Nanobody variants against a bacterial Roadblock/LAMTOR2 domain-containing protein

Target sequence: MANLNEVCQNIVSDVQDALACGVVDLNTGMMMGVHHTVPYFTQSYLDAVAAAAVEMMRGKTVRRVEQLISKHRGVETKEVFEEIFINSANVFHFMALIRAKQSLVVLVTKKTTNQGMGWASLRASMDDIIAALP

Starting nanobody, numbered sequentially along the chain: QVQLVESGGALVQPGGSLRLSCAASGFTFNFIFARWYRQAPGKEREWVAGINLGNGRTKYEDSVKGRFTISRDDARNTVYLQMNSLKPEDTAVYYCAKILMLRGGNVEFYWGQGTQVTVSS

Co-folded model of the target and the binder:
């Protein structure tokens, strides 16, 4: 059975110009598995990115907006984000929720990467990630 | 309509070899990955090997590295799994999967019906 670091490595190797892939526990913010090929991606840097990803998916601002929507609709609305794509100056980020394990997979690529292949590699790997999570 | 058919499963002695085939019929489109999975009785299905159909890169689960080889014949729309030095723990139903990329990077899995491999004296 492949461990989570191996699943991340397979994702990075399947996407041309991929730089890193990681899986973050949304409840603790801890990196559960990771693979990268970039020397300046230190552990401190990866931890900061994981914390930022958790905030973007389920942080205080998101929860406040969800609380207001819940009041207006009369039905509880929470934890509704499933995917986030970020086009930054130097890289793409592809982020996808793994609801069954309350985890977030993050793929970081150069901007030369085909965006469809980025999403396809993540979506094709979801069951493998789930199987490798505790 | 795409259909996948696995073949080549058999009963073999420990140390033996088998070659599994996964043939696709119908139109082939933007398949991006082909993979072999296996499921032993009472266990969860597990990934065994994969090939990126765009660049030919292969990957293997650790317990089969050096013993199994995934390959393809694009002209016949067929993917193979060469299994050497077979062990009793390789006993399982082997499934092939091909992954089609749709617009927007959505994916669709196509599965075969499975082929039984039994390694026993």
């Amino acid at each position: 059975m492949a461990n989570l670091n191996e699943v991340c490595q397979n994702i990075v190797s399947d996407v041309q110009d991929a730089l890193a892939c990681g899986v973050v526990d949304l409840n603790t913010g801890m990196m559960m598995g990771v693979h990268h090929t970039v020397p300046y991606f230190t552990q401190s840097y990866l931890d900061a990115v994981a914390a930022a990803a958790v905030e973007m998916m389920r942080g205080k601002t998101v929860r406040r907006v969800e609380q207001l929507i819940s009041k207006h609709r009369g039905v509880e609305t929470k934890e509704v984000f499933e995917e986030i794509f970020i086009n930054s100056a130097n890289v793409f980020h592809f982020m996808a929720l793994i609801r069954a394990k309350q985890s977030l997979v993050v793929l970081v690529t150069k901007k030369t990467t085909n965006q469809g292949m980025g999403w396809a590699s993540l979506r094709a790997s979801m069951d493998d990630i789930i199987a490798a999570l505790p | 309509q795409v259909q996948l058919v696995e073949s080549g499963g058999a009963l073999v002695q420990p140390g033996g070899s088998l070659r599994l085939s996964c043939a696709a019929s119908g139109f082939t489109f933007n398949f991006i990955f082909a993979r072999w999975y296996r499921q032993a009785p009472g266990k969860e299905r597990e990934w065994v090997a994969g090939i990126n159909l765009g660049n030919g890169r292969t990957k293997y689960e650790d317990s089969v590295k050096g013993r199994f080889t995934i390959s393809r014949d694009d002209a016949r729309n067929t993917v193979y799994l060469q299994m050497n030095s077979l062990k009793p723990e390789d006993t399982a139903v082997y499934y092939c999967a091909k992954i089609l990329m749709l617009r927007g990077g959505n994916v669709e899995f196509y599965w075969g019906q499975g082929t039984q491999v039994t390694v026993s004296s």

Every structure and every effect on binding described here is a computer prediction, not a measurement.

Trial 1. R35→M/N55→H is made on the starting nanobody, which serves as the template, meaning the best design so far. Binder R35, in CDR1, forms a salt bridge with target D128, rests against target A124 and hydrogen-bonds to that alanine's backbone. Binder N55, in CDR2, only grazes target S13. The pair is predicted to be severely damaging, and no reliable complex emerges. Methionine can supply neither arginine's charge nor its hydrogen bond, which is a plausible cause, although the histidine may contribute.

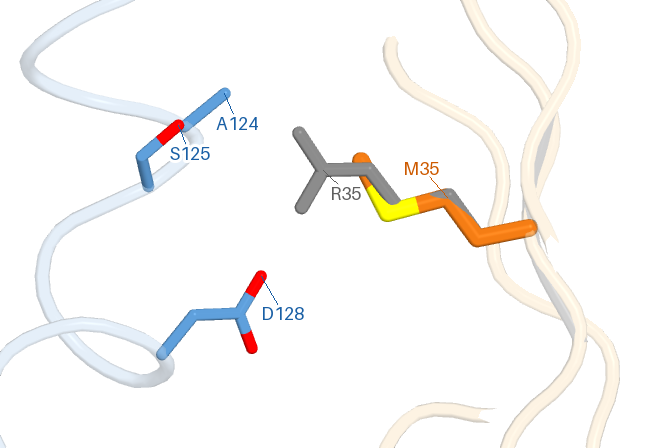
R35→M near target A124, S125 and D128, with the variant overlaid on the template's pose, the old side chain in gray, the new one in orange and target residues in blue. Only one of the repeated predictions is pictured each time, with dashes for its possible hydrogen bonds; only those that persist from model to model count as bonds in the text.

Trial 2. F33→V/R35→Y changes two CDR1 residues. Binder F33 lies against target D14, M117, S121 and A124, while R35 makes its polar links to target A124 and D128. The prediction is strongly damaging, with no dependable placement of the nanobody. Valine probably covers too little of the surface under the phenyl ring, and tyrosine cannot form a salt bridge, but the two effects cannot be separated.

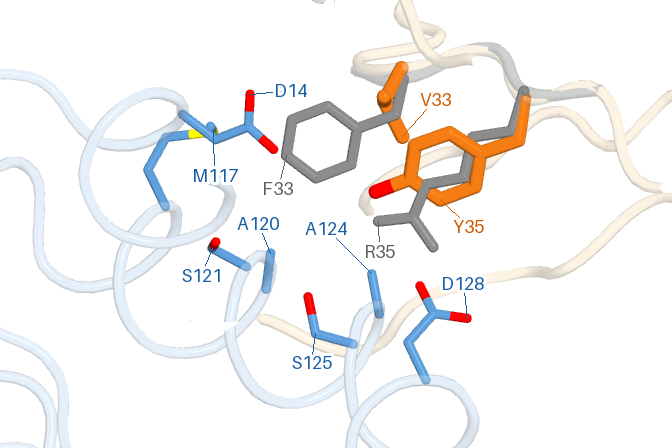
F33→V/R35→Y overlaid on the template's pose, with target residues including D14, M117, S121, A124 and D128.

Trial 3. V107→M alters a CDR3 valine that nestles against A120, R123 and A124 on a target helix. This mutation alone is predicted to be highly damaging. The binding geometry becomes too uncertain to assign new contacts. Both side chains are hydrophobic, so shape is the likely problem: a space that suits a short, branched valine may not hold the longer methionine.

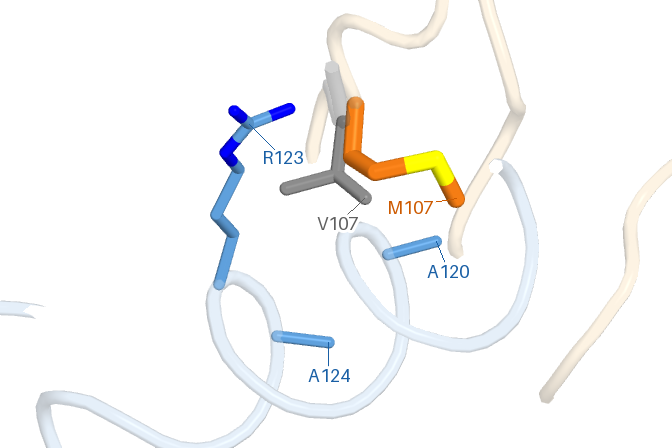
V107→M superimposed on the template's pose beside target A120, R123 and A124.

Trial 4. R35→F/M101→G replaces the arginine that reaches target A124 and D128, along with a CDR3 methionine that covers target G116, M117 and A120. Together they are predicted to be severely damaging, and the nanobody finds no convincing position. Glycine gives up the methionine's packing surface, and phenylalanine is uncharged. The replacements of binder R35 all point to a need for arginine, though each comes with a second mutation that could be responsible.

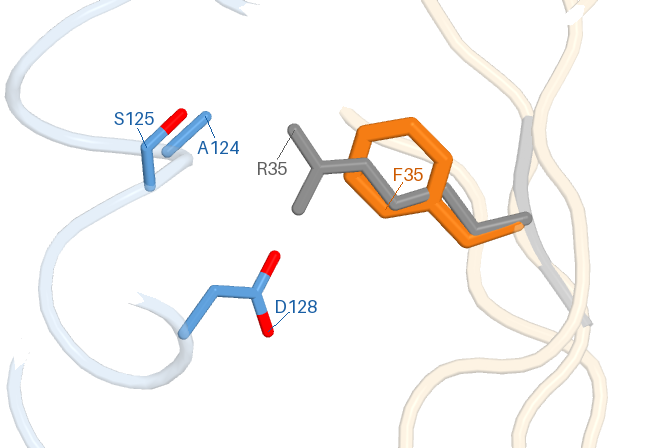
R35→F overlaid on the template's pose, with target A124, S125 and D128.

Trial 5. M101→E/G105→H lies wholly in CDR3. Binder M101 touches target G116, M117 and A120, and the backbone of binder G105 hydrogen-bonds to target R123 and to the backbone of target A120. The predicted effect is very damaging, leaving no trustworthy contacts to inspect. Glutamate would bring a charge onto a largely nonpolar patch, and histidine would add bulk where the two backbones meet. Either could dislodge the loop.

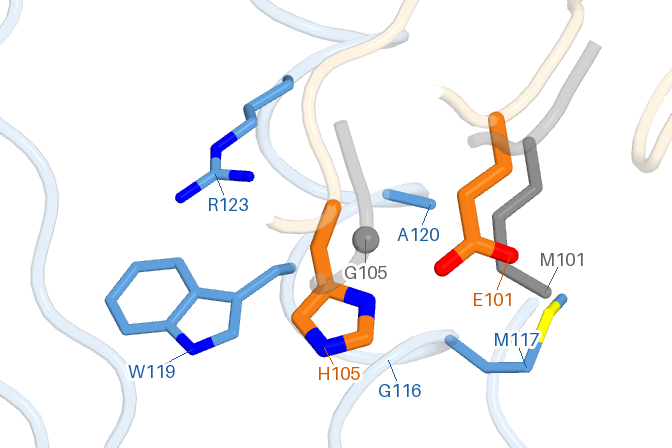
M101→E/G105→H with target G116, M117, W119, A120 and R123.

Trial 6. I32→V/R57→N shortens two side chains. Binder I32, in CDR1, leans on target M117, and binder R57, in CDR2, hydrogen-bonds to the backbone of target S13. The combination is predicted to be advantageous and becomes the template. Both new residues keep those contacts, and binder F33 now also reaches target A120. Smaller side chains may let the phenyl ring settle closer to the helix, but neither mutation can take the credit alone.

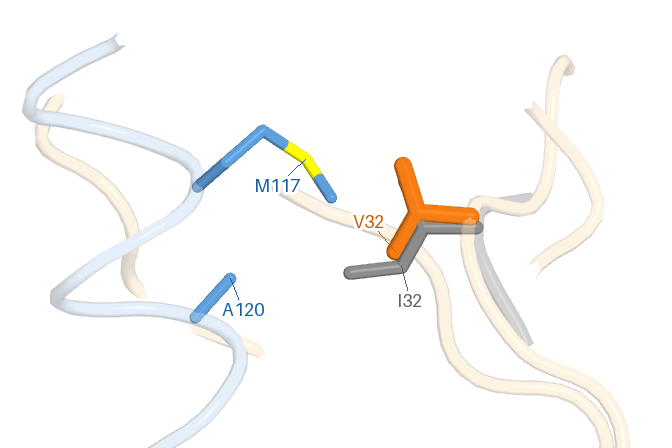
I32→V beside target M117 and A120.

Trial 7. N55→L puts a hydrophobic side chain at the CDR2 position that merely brushes target S13. It is predicted to be strongly advantageous and is carried forward. Binder L55 now packs against target Q16, a loop residue. Glutamine has a polar tip but a nonpolar stem, so leucine probably turns a marginal contact into useful buried surface. As the only change, this mutation accounts for the gain.

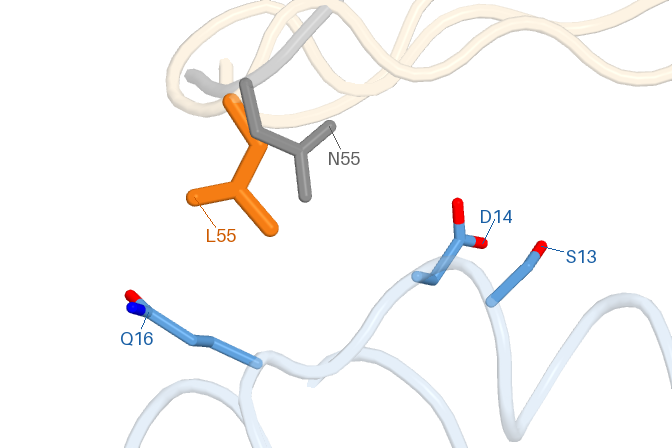
N55→L with target S13, D14 and Q16.

Trial 8. A34→S/F109→H pairs a CDR1 alanine that has no consistent target contact with a CDR3 phenylalanine that rests on target A124. The result is predicted to be damaging, so the template stands. Binder S34 remains out of steady contact, while H109 still touches target A124 and adds a hydrogen bond to its backbone. However, binder F33 loses target A120, and binder V107 loses target A124. The added bond seems not to repay the lost packing, although the serine's share is unknown.

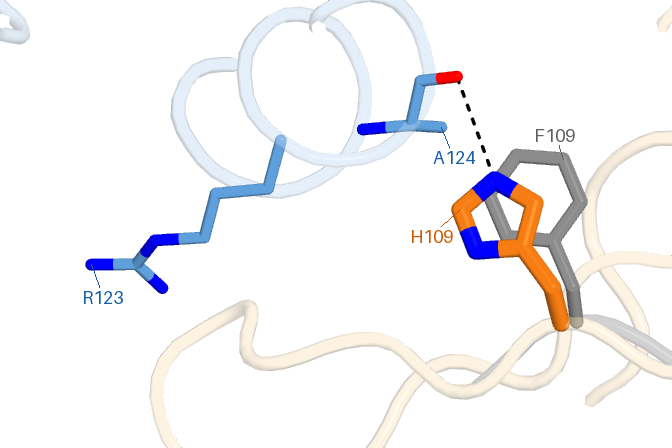
F109→H next to target R123 and A124.

Trial 9. I99→F enlarges a CDR3 residue that sits against target A124. The prediction for this swap is severely damaging. Binder F99 touches the same alanine, so the contacts do not explain the result. One possibility is that a rigid ring fits poorly among the other binder side chains gathered there.

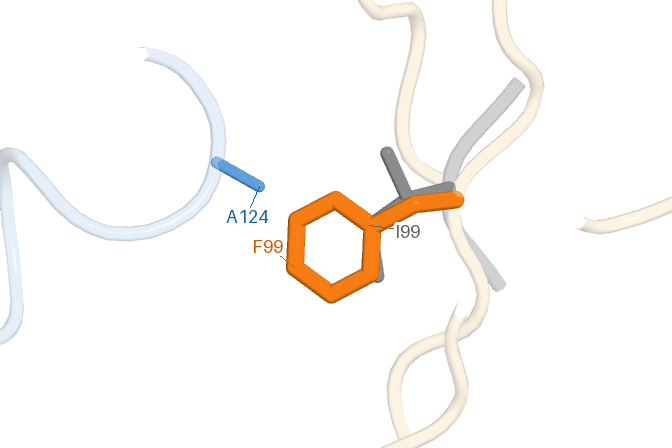
I99→F beside target A124.

Trial 10. G105→Y changes only the glycine whose backbone bonds to target A120 and R123. It is predicted to be highly damaging, and no well-defined complex results. Glycine has no side chain and can adopt backbone angles that are difficult for other residues. Tyrosine may therefore crowd the target helix or distort the turn of CDR3.

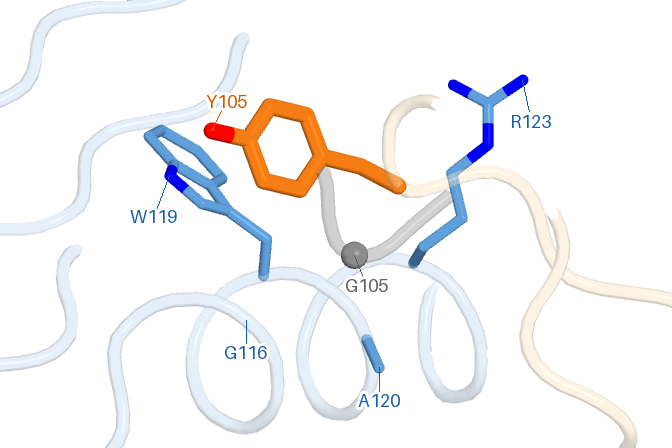
G105→Y with target G116, W119, A120 and R123.

Trial 11. N52→K places a positive charge at a CDR2 position that hydrogen-bonds to the backbone of target D14. The predicted outcome is strongly damaging. Lysine keeps that bond and also packs against the aspartate, but binder F33, L55 and N57 lose their links to target A120, Q16 and S13, respectively. The longer side chain probably displaces its neighbours, which shows why a nearby opposite charge does not guarantee a gain.

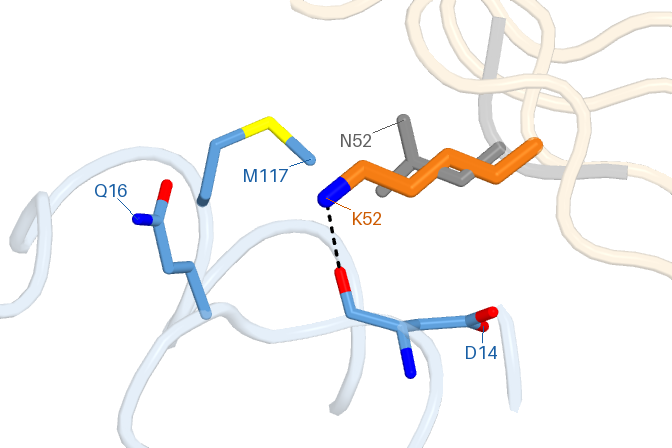
N52→K among target D14, Q16 and M117.

Trial 12. V107→W puts tryptophan where the binder's valine meets target A120, R123 and A124. This is predicted to be severely damaging, and the nanobody cannot be placed with any certainty. Together with the methionine in trial 3, it suggests that this site has little spare room, whether the larger side chain is flexible or rigid.

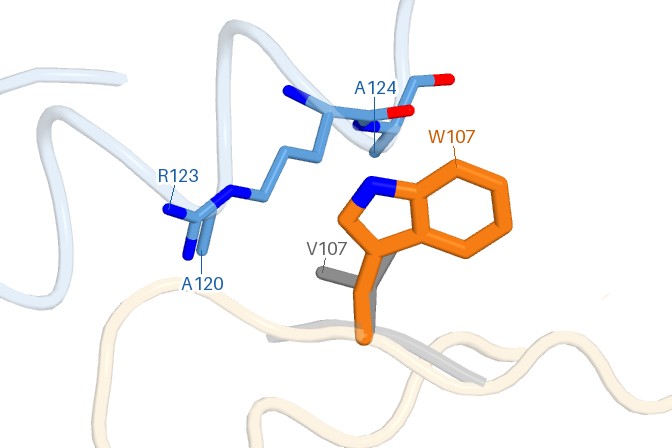
V107→W superimposed on the template's pose, with target A120, R123 and A124.

Trial 13. G105→S/V107→L adds a little bulk at two CDR3 positions. The glycine bonds through its backbone to target A120 and R123, and the valine touches both of these and target A124. In the prediction the pair is very damaging, with no credible bound arrangement. Either mutation could be responsible, but the result suggests that this stretch fits too closely to absorb even modest changes.

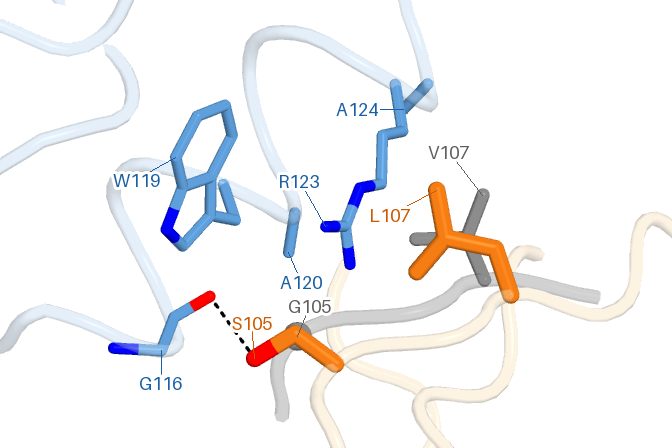
G105→S/V107→L with target G116, W119, A120, R123 and A124.

Trial 14. V32→L/N106→F alters the CDR1 valine on target M117 and a CDR3 asparagine that hydrogen-bonds to target R123. The pair is predicted to be tolerated, with essentially no net change, and the template is kept. Binder L32 still contacts target M117, and F106 lies against target R123 in place of the hydrogen bond. Meanwhile, binder F33 loses target M117 and A120, and binder L55 loses target Q16. Packing by the larger side chains may offset these losses.

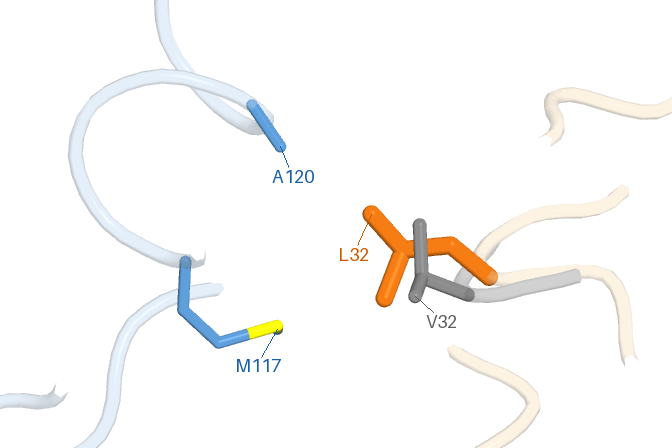
V32→L near target M117 and A120.

Trial 15. A34→S/K59→S introduces two serines. Binder A34 has no lasting target contact, whereas K59, in CDR2, lies along target N10 and S13 and forms a salt bridge with target D14. The variant is predicted to be advantageous, and both mutations enter the template. Binder S59 touches and hydrogen-bonds to target N10, and the backbone of binder T58 gains a bond to target S13. The lysine's salt bridge is gone, as is the bond from binder E61 to the backbone of target M1. A shorter residue may let CDR2 approach this helix more closely, although S34, also present in trial 8, is never tested alone.

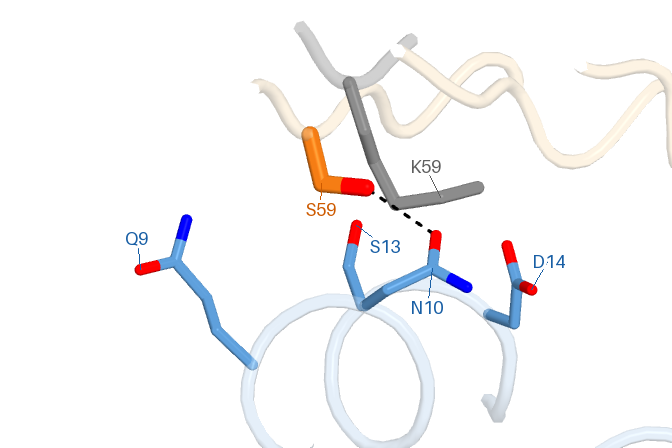
K59→S with target Q9, N10, S13 and D14.

Trial 16. G50→Q/G105→E gives side chains to two binder glycines. G50, in CDR2, makes only glancing contact with target N10, while G105 bonds to target A120 and R123. The change is predicted to be severely damaging, and the binding mode is left unresolved. Losing glycine at 105 could be enough, given trial 10, so little can be concluded about position 50.

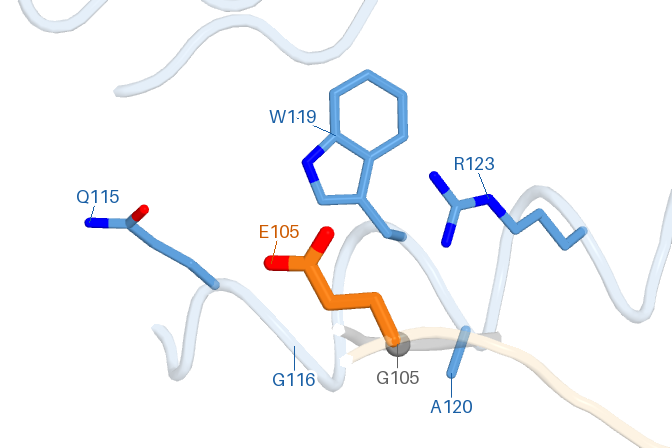
G105→E with target Q115, G116, W119, A120 and R123.

Trial 17. M101→F/G105→Q replaces the methionine over target G116, M117 and A120 and the glycine bonded to target A120 and R123. The predicted effect is strongly damaging, so neither mutation is kept. Binder F101 retains target G116 and A120 but loses M117. Binder Q105 reaches target G116 and W119 and keeps its bond to R123, yet the backbone bond to target A120 disappears. Binder N106 also loses its bond to target R123. The new packing apparently cannot replace the loop's original hydrogen bonds, whichever mutation disrupts them.

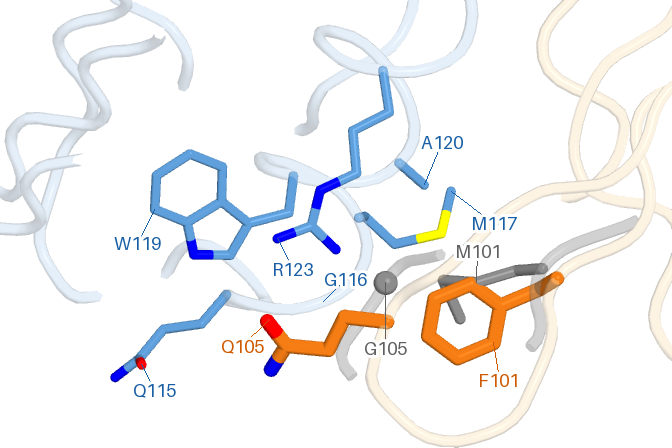
M101→F/G105→Q with target residues including G116, M117, W119, A120 and R123.

The best design overall comes from trial 15. It carries I32→V/A34→S/N55→L/R57→N/K59→S, has a confidently modelled interface and is predicted to bind far better than the starting nanobody.

Final sequence: QVQLVESGGALVQPGGSLRLSCAASGFTFNFVFSRWYRQAPGKEREWVAGINLGLGNTSYEDSVKGRFTISRDDARNTVYLQMNSLKPEDTAVYYCAKILMLRGGNVEFYWGQGTQVTVSS

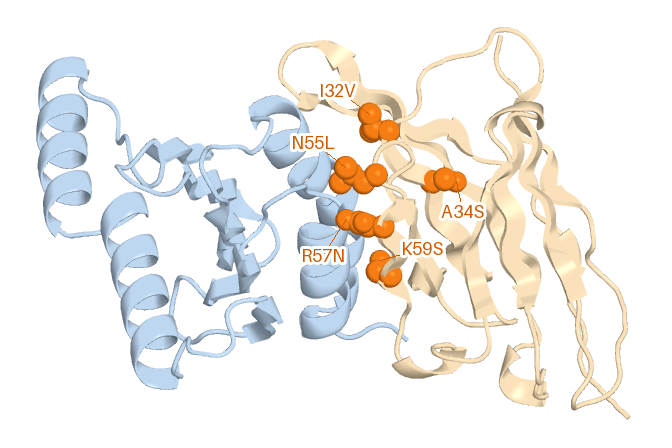
The whole final complex, with the target in pale blue, the binder in pale orange and the side chains that differ from the start as orange spheres.

Against the target's helical face from G116 to D128, the predictions favor a closely fitted hydrophobic surface: aromatic F33 and F109, aliphatic V32, I99 and V107, and flexible M101 on the binder. Polar contacts frame this patch. The backbones of binder G104 and G105 bond to target R123, as does N106, and G105 also bonds to the backbone of target A120. In the final model, binder R35 forms salt bridges with target D14 and D128, and framework Y37 hydrogen-bonds to the latter.

Along target N10 to Q16, the predictions favor short polar side chains at binder positions 52, 57 and 59, with a leucine at 55 to cover target Q16. The binder's framework residues E46, W47, E61 and D62 extend the interface toward the target's N-terminus, though no trial varies them.

The predictions weigh most clearly against replacing glycine at binder position 105, enlarging 99 or 107, or putting lysine at 52. Paired mutations also argue for keeping F33, R35, M101 and F109, while positions 32 and 106 appear more forgiving. Overall, they favor preserving the close fit of CDR3 and refining the contacts of CDR2.